The starting design was a 72-residue minibinder that lay against the C-terminal helices of its target, an AbrB/MazE/SpoVT family DNA-binding domain-containing protein from Erysipelotrichia. All structures and binding effects described here were computed, and none was tested experimentally.

Target sequence: MNYKSEVKILDDKGRISISKELRDSLQFEKGAVLKLQIKDGNLLIRKVGILDHEGNSDKEIMNNIQNAFNALSKKEKLRIAKQIISMIEGVD

Starting binder: SEEDDEDYSIEELQEMIKKLKKYLIEKFGGKIKKYGFAPVLEVDVESEDEDELMERLTILLPYIFYLMIVLQ

Backbone model:
């Protein structure tokens, strides 16, 4: 199997579980943020990228920042992006 | 609604991502390689899919925020 197919039954609320084997293979740990996308009639599930850093403290700080952004709505992310761009264009 | 804060185009989103990516490369380029950031810099801005663009924005924002806070 590696990549052996798994059969899952969607429940009445649209949920399925991702097996531990798949989660380990894809590095989907607890708290990971996943993007779901339809492509070519299939559902693609991938983890949102996180910076690779040397050292645990930088990694922990980056994880905390990532988690904070992942908790934001679409509108909040756009607002922050506009604020950052405004700072960039106003700062030499 | 009909207010501008909810009305955005794919082109606007692409432009935002382009500006953020450019800033990141210009201001932090040497530090980016040192910190192993290169895969995030390969984020594509040419997509016409809103969900992909939002994902790319979500990937870039934490990195920019971290570098602005840590490297200021």
């Amino acid at each position: 199997m590696n990549y052996k197919s798994e059969v899952k039954i969607l429940d009445d609320k649209g949920r399925i579980s991702i097996s531990k084997e798949l989660r380990d293979s894809l590095q989907f740990e607890k708290g990971a943020v996943l993007k779901l996308q339809i492509k070519d009639g299939n559902l693609l599930i991938r983890k949102v990228g996180i910076l690779d850093h040397e050292g645990n403290s930088d990694k922990e700080i980056m994880n905390n920042i990532q988690n904070a952004f992942n908790a934001l709505s679409k509108k909040e992310k756009l607002r922050i992006a506009k604020q950052i761009i405004s700072m960039i264009e106003g700062v030499d | 609604s009909e207010e501008d804060d909810e009305d955005y185009s794919i082109e606007e989103l692409q432009e935002m991502i382009k500006k953020l990516k450019k800033y990141l490369i210009e201001k932090f380029g040497g530090k980016i390689k040192k910190y192993g950031f290169a895969p995030v810099l390969e984020v594509d801005v040419e997509s016409e899919d809103e969900d992909e663009l939002m994902e790319r924005l979500t990937i870039l924002l934490p990195y920019i925020f971290y570098l602005m806070i840590v490297l200021q």

The binder's third helix supplied most of the interface. Its L61 rested against target F69, K77 and A81, while its P62, F65 and Y66 covered a largely hydrophobic stretch from target D58 to F69. From the first helix, M16, L20 and Y23 met the target between L78 and I88.

The first mutant, Y23F with Y66F, was predicted to be beneficial and became the baseline. Binder residue 23 stayed against target I88, while residue 66 lost a hydrogen bond to target D58 but kept its packing there and on I61, M62 and I65. These mostly nonpolar surroundings may suit rings without hydroxyls, though neither mutation was tried alone.

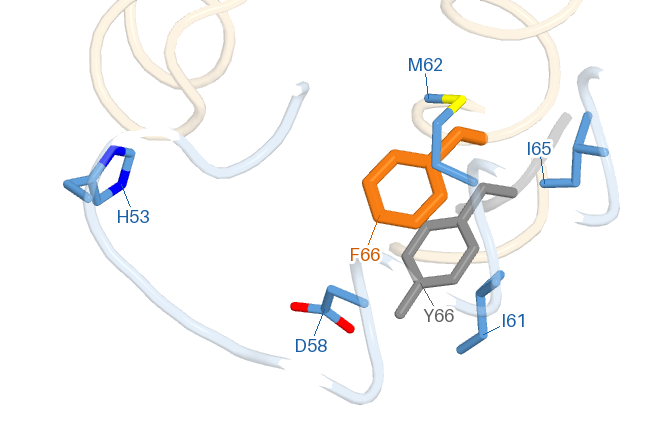
Y66F beside target D58, I61, M62 and I65, with the old side chain gray, the new one orange and target residues blue. Dashes in these pictures mark polar contacts in a single prediction; the discussion ignores those that don't recur across predictions.

Y35F was predicted to be neutral and, like every mutant that failed to improve on the baseline, was set aside. The tyrosine only grazed target I50, L51 and D58, and phenylalanine grazed D58 alone, so little packing was at stake.

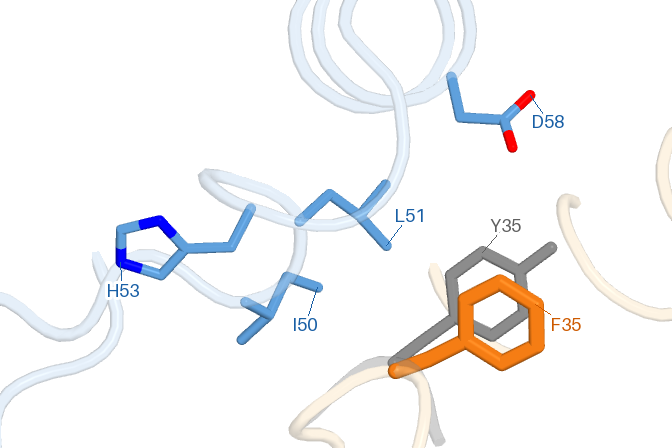
Y35F near target I50, L51, H53 and D58.

For M54Q with P62T, the prediction was also neutral. Glutamine kept target K74 but let go of K77 and L78, while threonine traded target F69 for M62. Gains elsewhere, including a salt bridge from binder D51 to target K74, may have offset the losses.

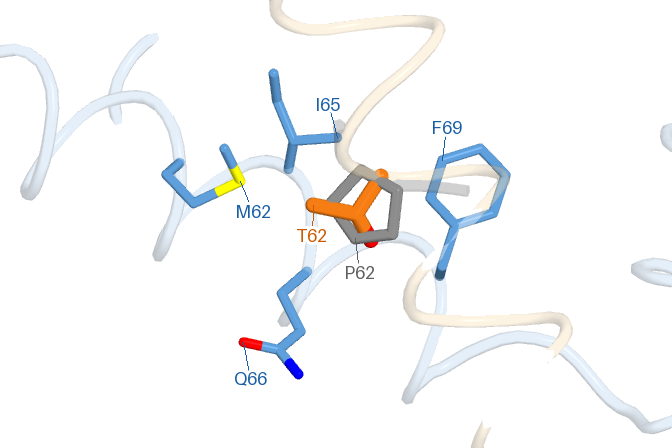
P62T with target M62, I65, Q66 and F69.

E6G made no predicted difference. Neither glutamate nor glycine held a lasting contact with the target from this binder loop.

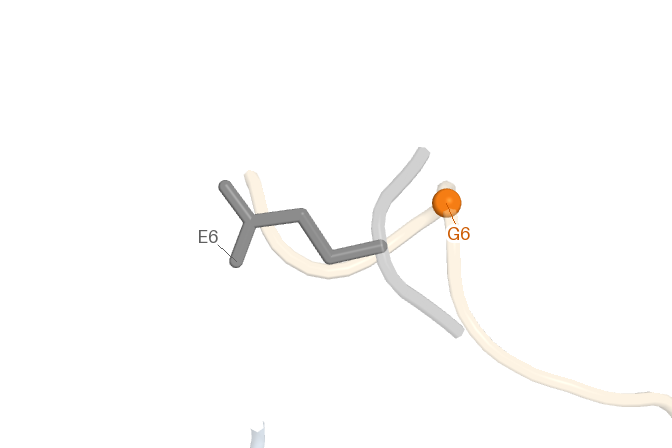
E6G, with no target residue close enough to show.

V70I came out neutral in the model. Both side chains merely brushed target I61 and I65, so the extra carbon apparently found little to hold.

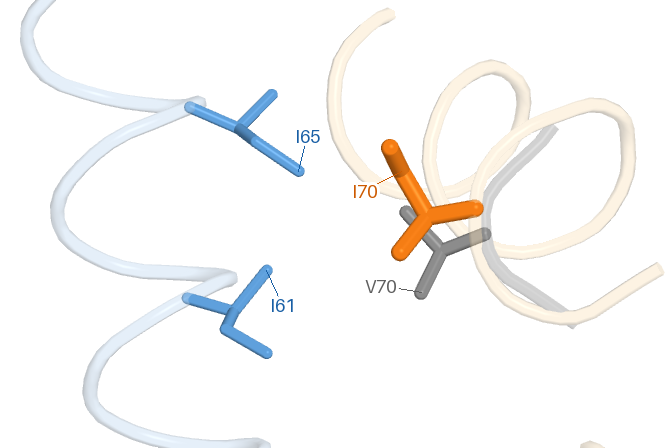
V70I beside target I61 and I65.

D49P was predicted to be deleterious. Neither residue engaged the target, yet binder M16 lost target L78 and binder P62 lost target I65. The aspartate may help shape the loop leading into the third helix.

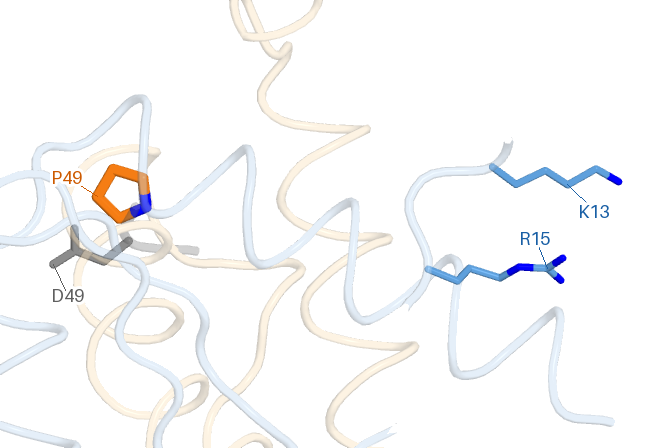
D49P with target K13 and R15.

Together, V40I, P62L and F65M were predicted to be neutral. Binder position 40 stayed clear of the target, leucine inherited proline's contacts with target I65, Q66 and F69, and methionine still met target I65 and F69. Nonpolar side chains had replaced others on the same surface, a seemingly even trade.

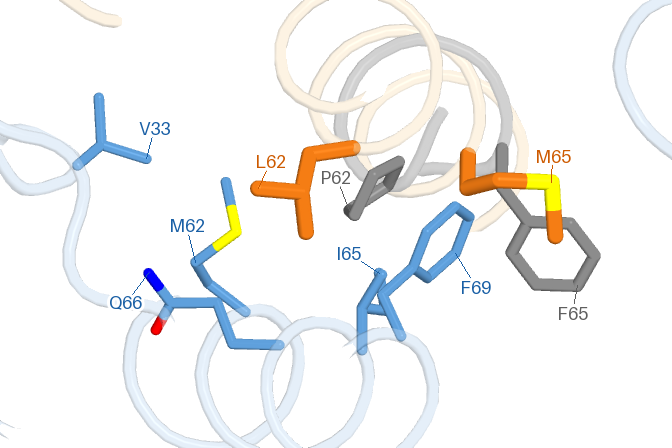
P62L and F65M among target M62, I65, Q66 and F69.

Pairing E6G with D49T gave a deleterious prediction. Neither loop position touched the target consistently before or after, although binder T58 lost its contact with target N70. Because E6G alone had been neutral, suspicion fell on replacing D49, for reasons the contacts left unclear.

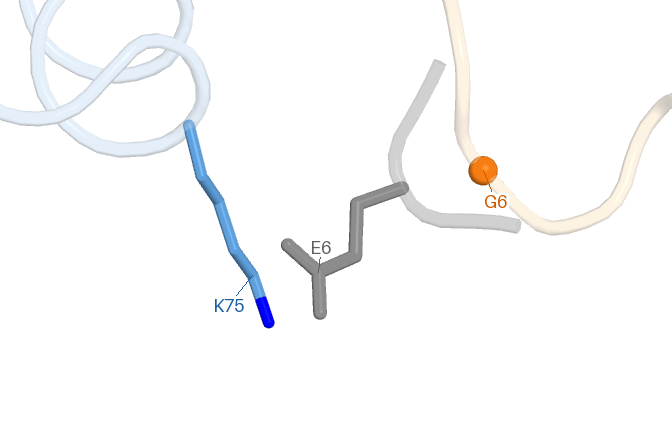
E6G with target K75.

The combination of L13N, P39L and L61V was predicted to be strongly deleterious, and no reliable binding arrangement emerged. Beforehand, binder L13 had skimmed target L78, binder P39 had no regular partner, and binder L61 sat against target F69, K77 and A81. Shortening that central leucine might have left a gap, but the other mutations could equally have disturbed the fold.

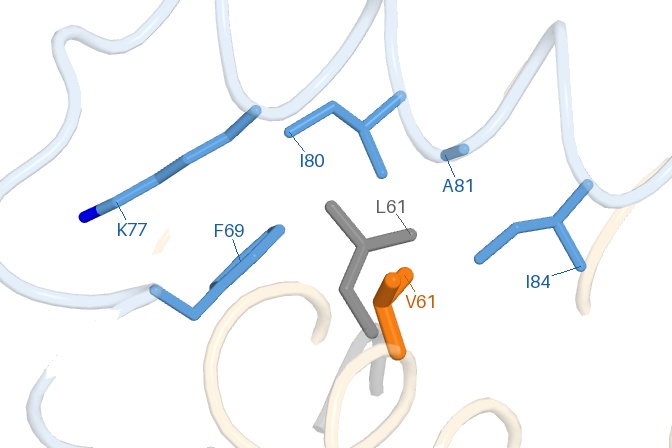
L61V with target F69, K77, I80, A81 and I84.

On its own, P62I was predicted to be beneficial, and it joined the baseline. Isoleucine retained target I65, Q66 and F69 and added M62, while binder I69 gained packing on target I61 and I65. A bulky, branched hydrophobe may fill this patch especially well. Removing proline was probably not the whole explanation, since threonine and leucine had brought no gain, albeit alongside other mutations.

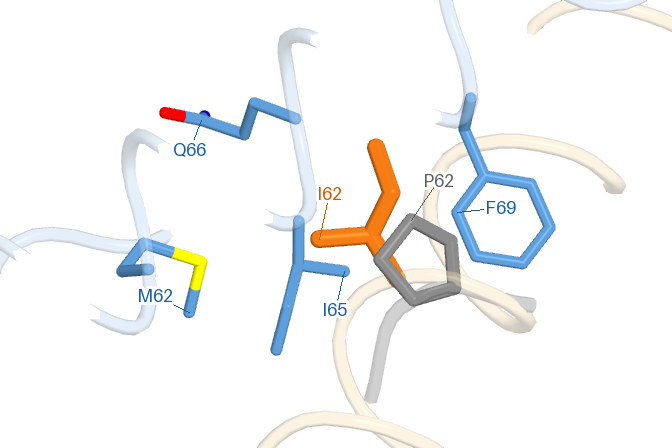
P62I with target M62, I65, Q66 and F69.

The model rated I59Y neutral. Isoleucine had leaned on target V33 and tyrosine found no stable partner, suggesting that this contact was dispensable.

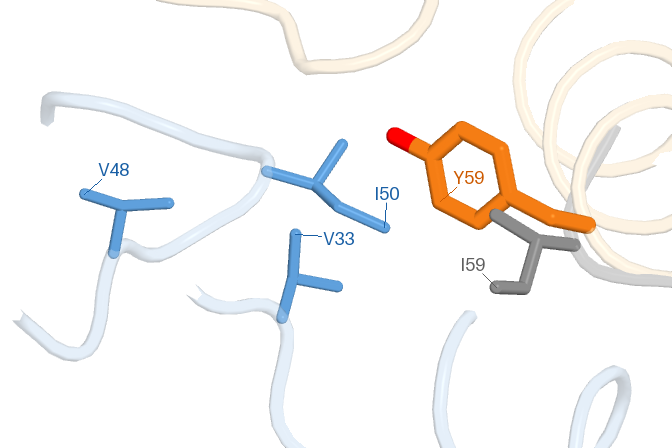
I59Y near target V33, V48 and I50.

V70L likewise left predicted binding about unchanged. Valine by now packed against target I61, whereas leucine only grazed target D58, a loss the interface seemed to tolerate.

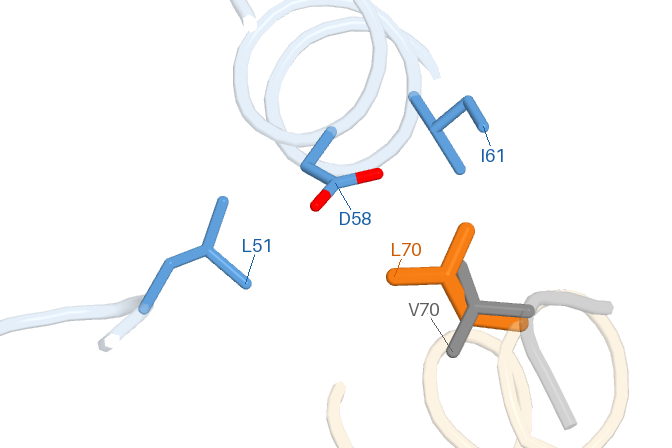
V70L near target L51, D58 and I61.

L61F with F65Y was predicted to be severely deleterious. Phenylalanine kept leucine's partners and added target I80 and I84, while tyrosine lost I80 but stayed on target I65 and F69. Touching more residues need not mean fitting better, and the larger ring at binder position 61 may have crowded the interface.

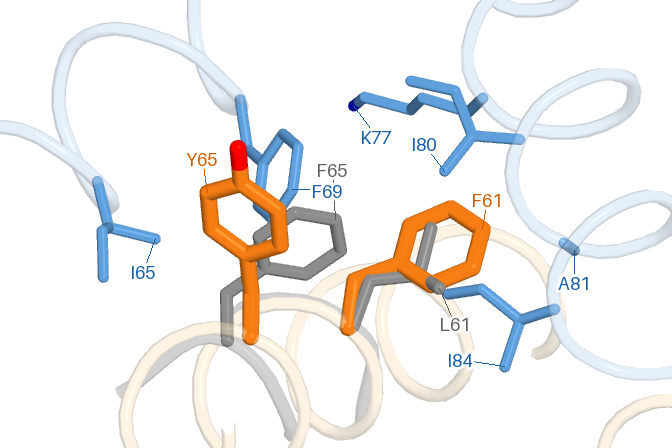
L61F and F65Y among target I65, F69, K77, I80, A81 and I84.

When F65Y came with E42I instead, the predicted effect was neutral. Binder position 42 lost its salt bridge to target K35, the binder shifted, and tyrosine reached target I84 as well as I65, F69 and I80. Tyrosine could therefore be accommodated, which pointed to L61F, or the two mutations together, in the previous mutant.

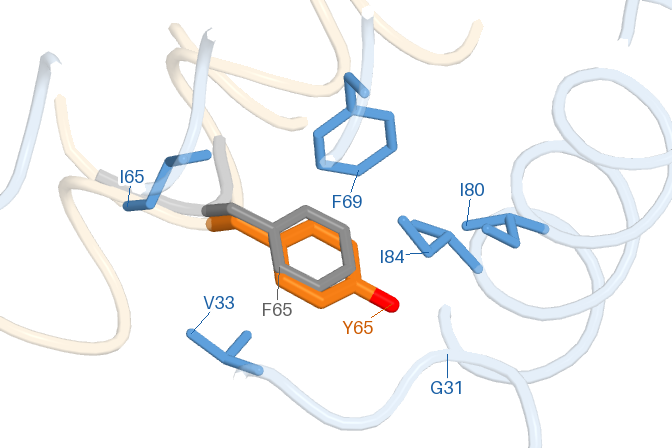
F65Y with target I65, F69, I80 and I84.

F65W was predicted to be neutral too. Tryptophan held target I65 and F69 but lost I80, so its larger ring bought no new partners.

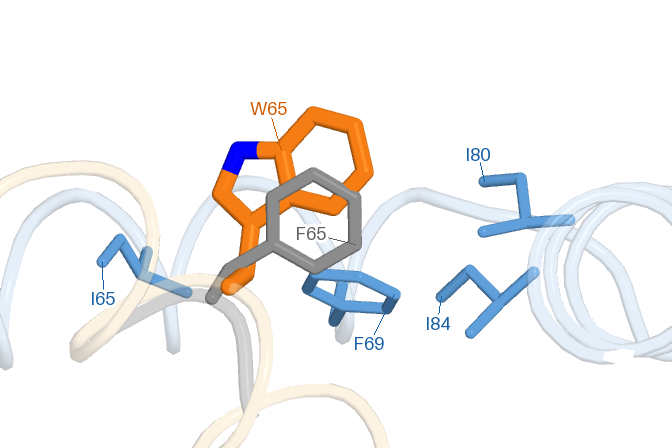
F65W with target I65, F69, I80 and I84.

A strongly deleterious prediction followed for L20F, E42Q and L57F. Binder F20 added target A81 to I84 and I85, binder F57 stayed on target A81, and glutamine gave up the salt bridge to target K35. The binder shifted, and its M16 lost target A81. Two rings converging on that alanine may have been too much bulk, a likelier cause than the salt bridge, whose loss had been tolerated earlier.

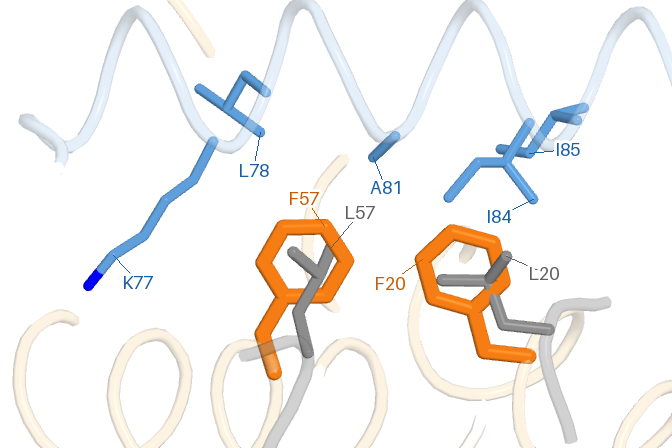
L20F and L57F around target K77, L78, A81, I84 and I85.

The mutant carrying R56N, L67F and V70I was predicted to be beneficial and became the baseline. Binder positions 56 and 67 had no persistent target contacts before or after, and isoleucine met target I61 just as valine had. The contacts did not explain the gain, and no single mutation could be credited, although V70I alone had been neutral on an earlier baseline.

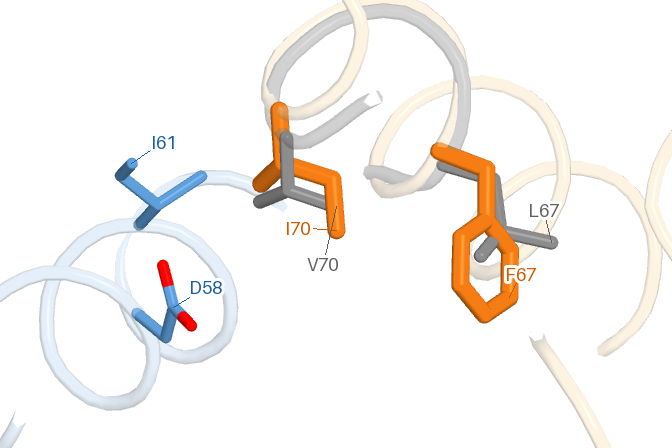
V70I and L67F with target D58 and I61.

That design was the best overall. It carried Y23F, R56N, P62I, Y66F, L67F and V70I, had a confidently modeled interface, and was predicted to be far better than the start.

Final binder: SEEDDEDYSIEELQEMIKKLKKFLIEKFGGKIKKYGFAPVLEVDVESEDEDELMENLTILLIYIFFFMIILQ

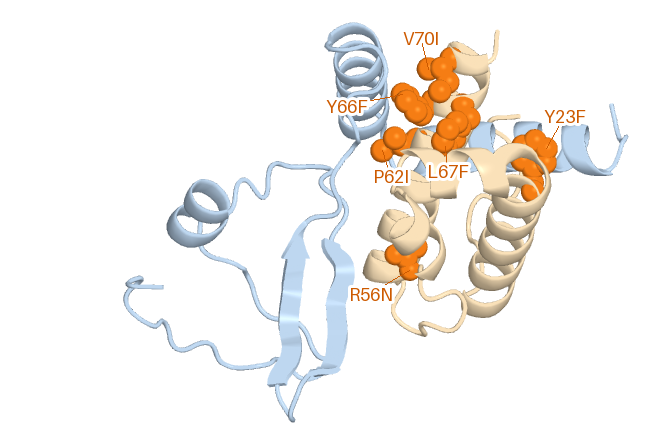
The final complex, with the target pale blue, the binder pale orange and side chains that differ from the start as orange spheres.

Against this target, the predictions favor a hydrophobic face on the binder's third helix. That means leucine at 61 against target F69, K77 and A81, isoleucine at 62 against target M62, I65, Q66 and F69, and phenylalanine at 66 against target I61, M62 and I65. Binder position 65 appears more permissive, accepting methionine or different aromatics. On the first helix, binder M16, L20 and F23 supply nonpolar cover from target L78 to I88, while binder K19 and E50 flank the patch with salt bridges to target E89 and K74.

The predictions also favor keeping binder D49, despite its lack of steady target contacts. They argue for caution about resizing binder L61 or placing rings at both 20 and 57, though that evidence comes from combined mutations. Around target A81, leucines that fit appear preferable to added bulk.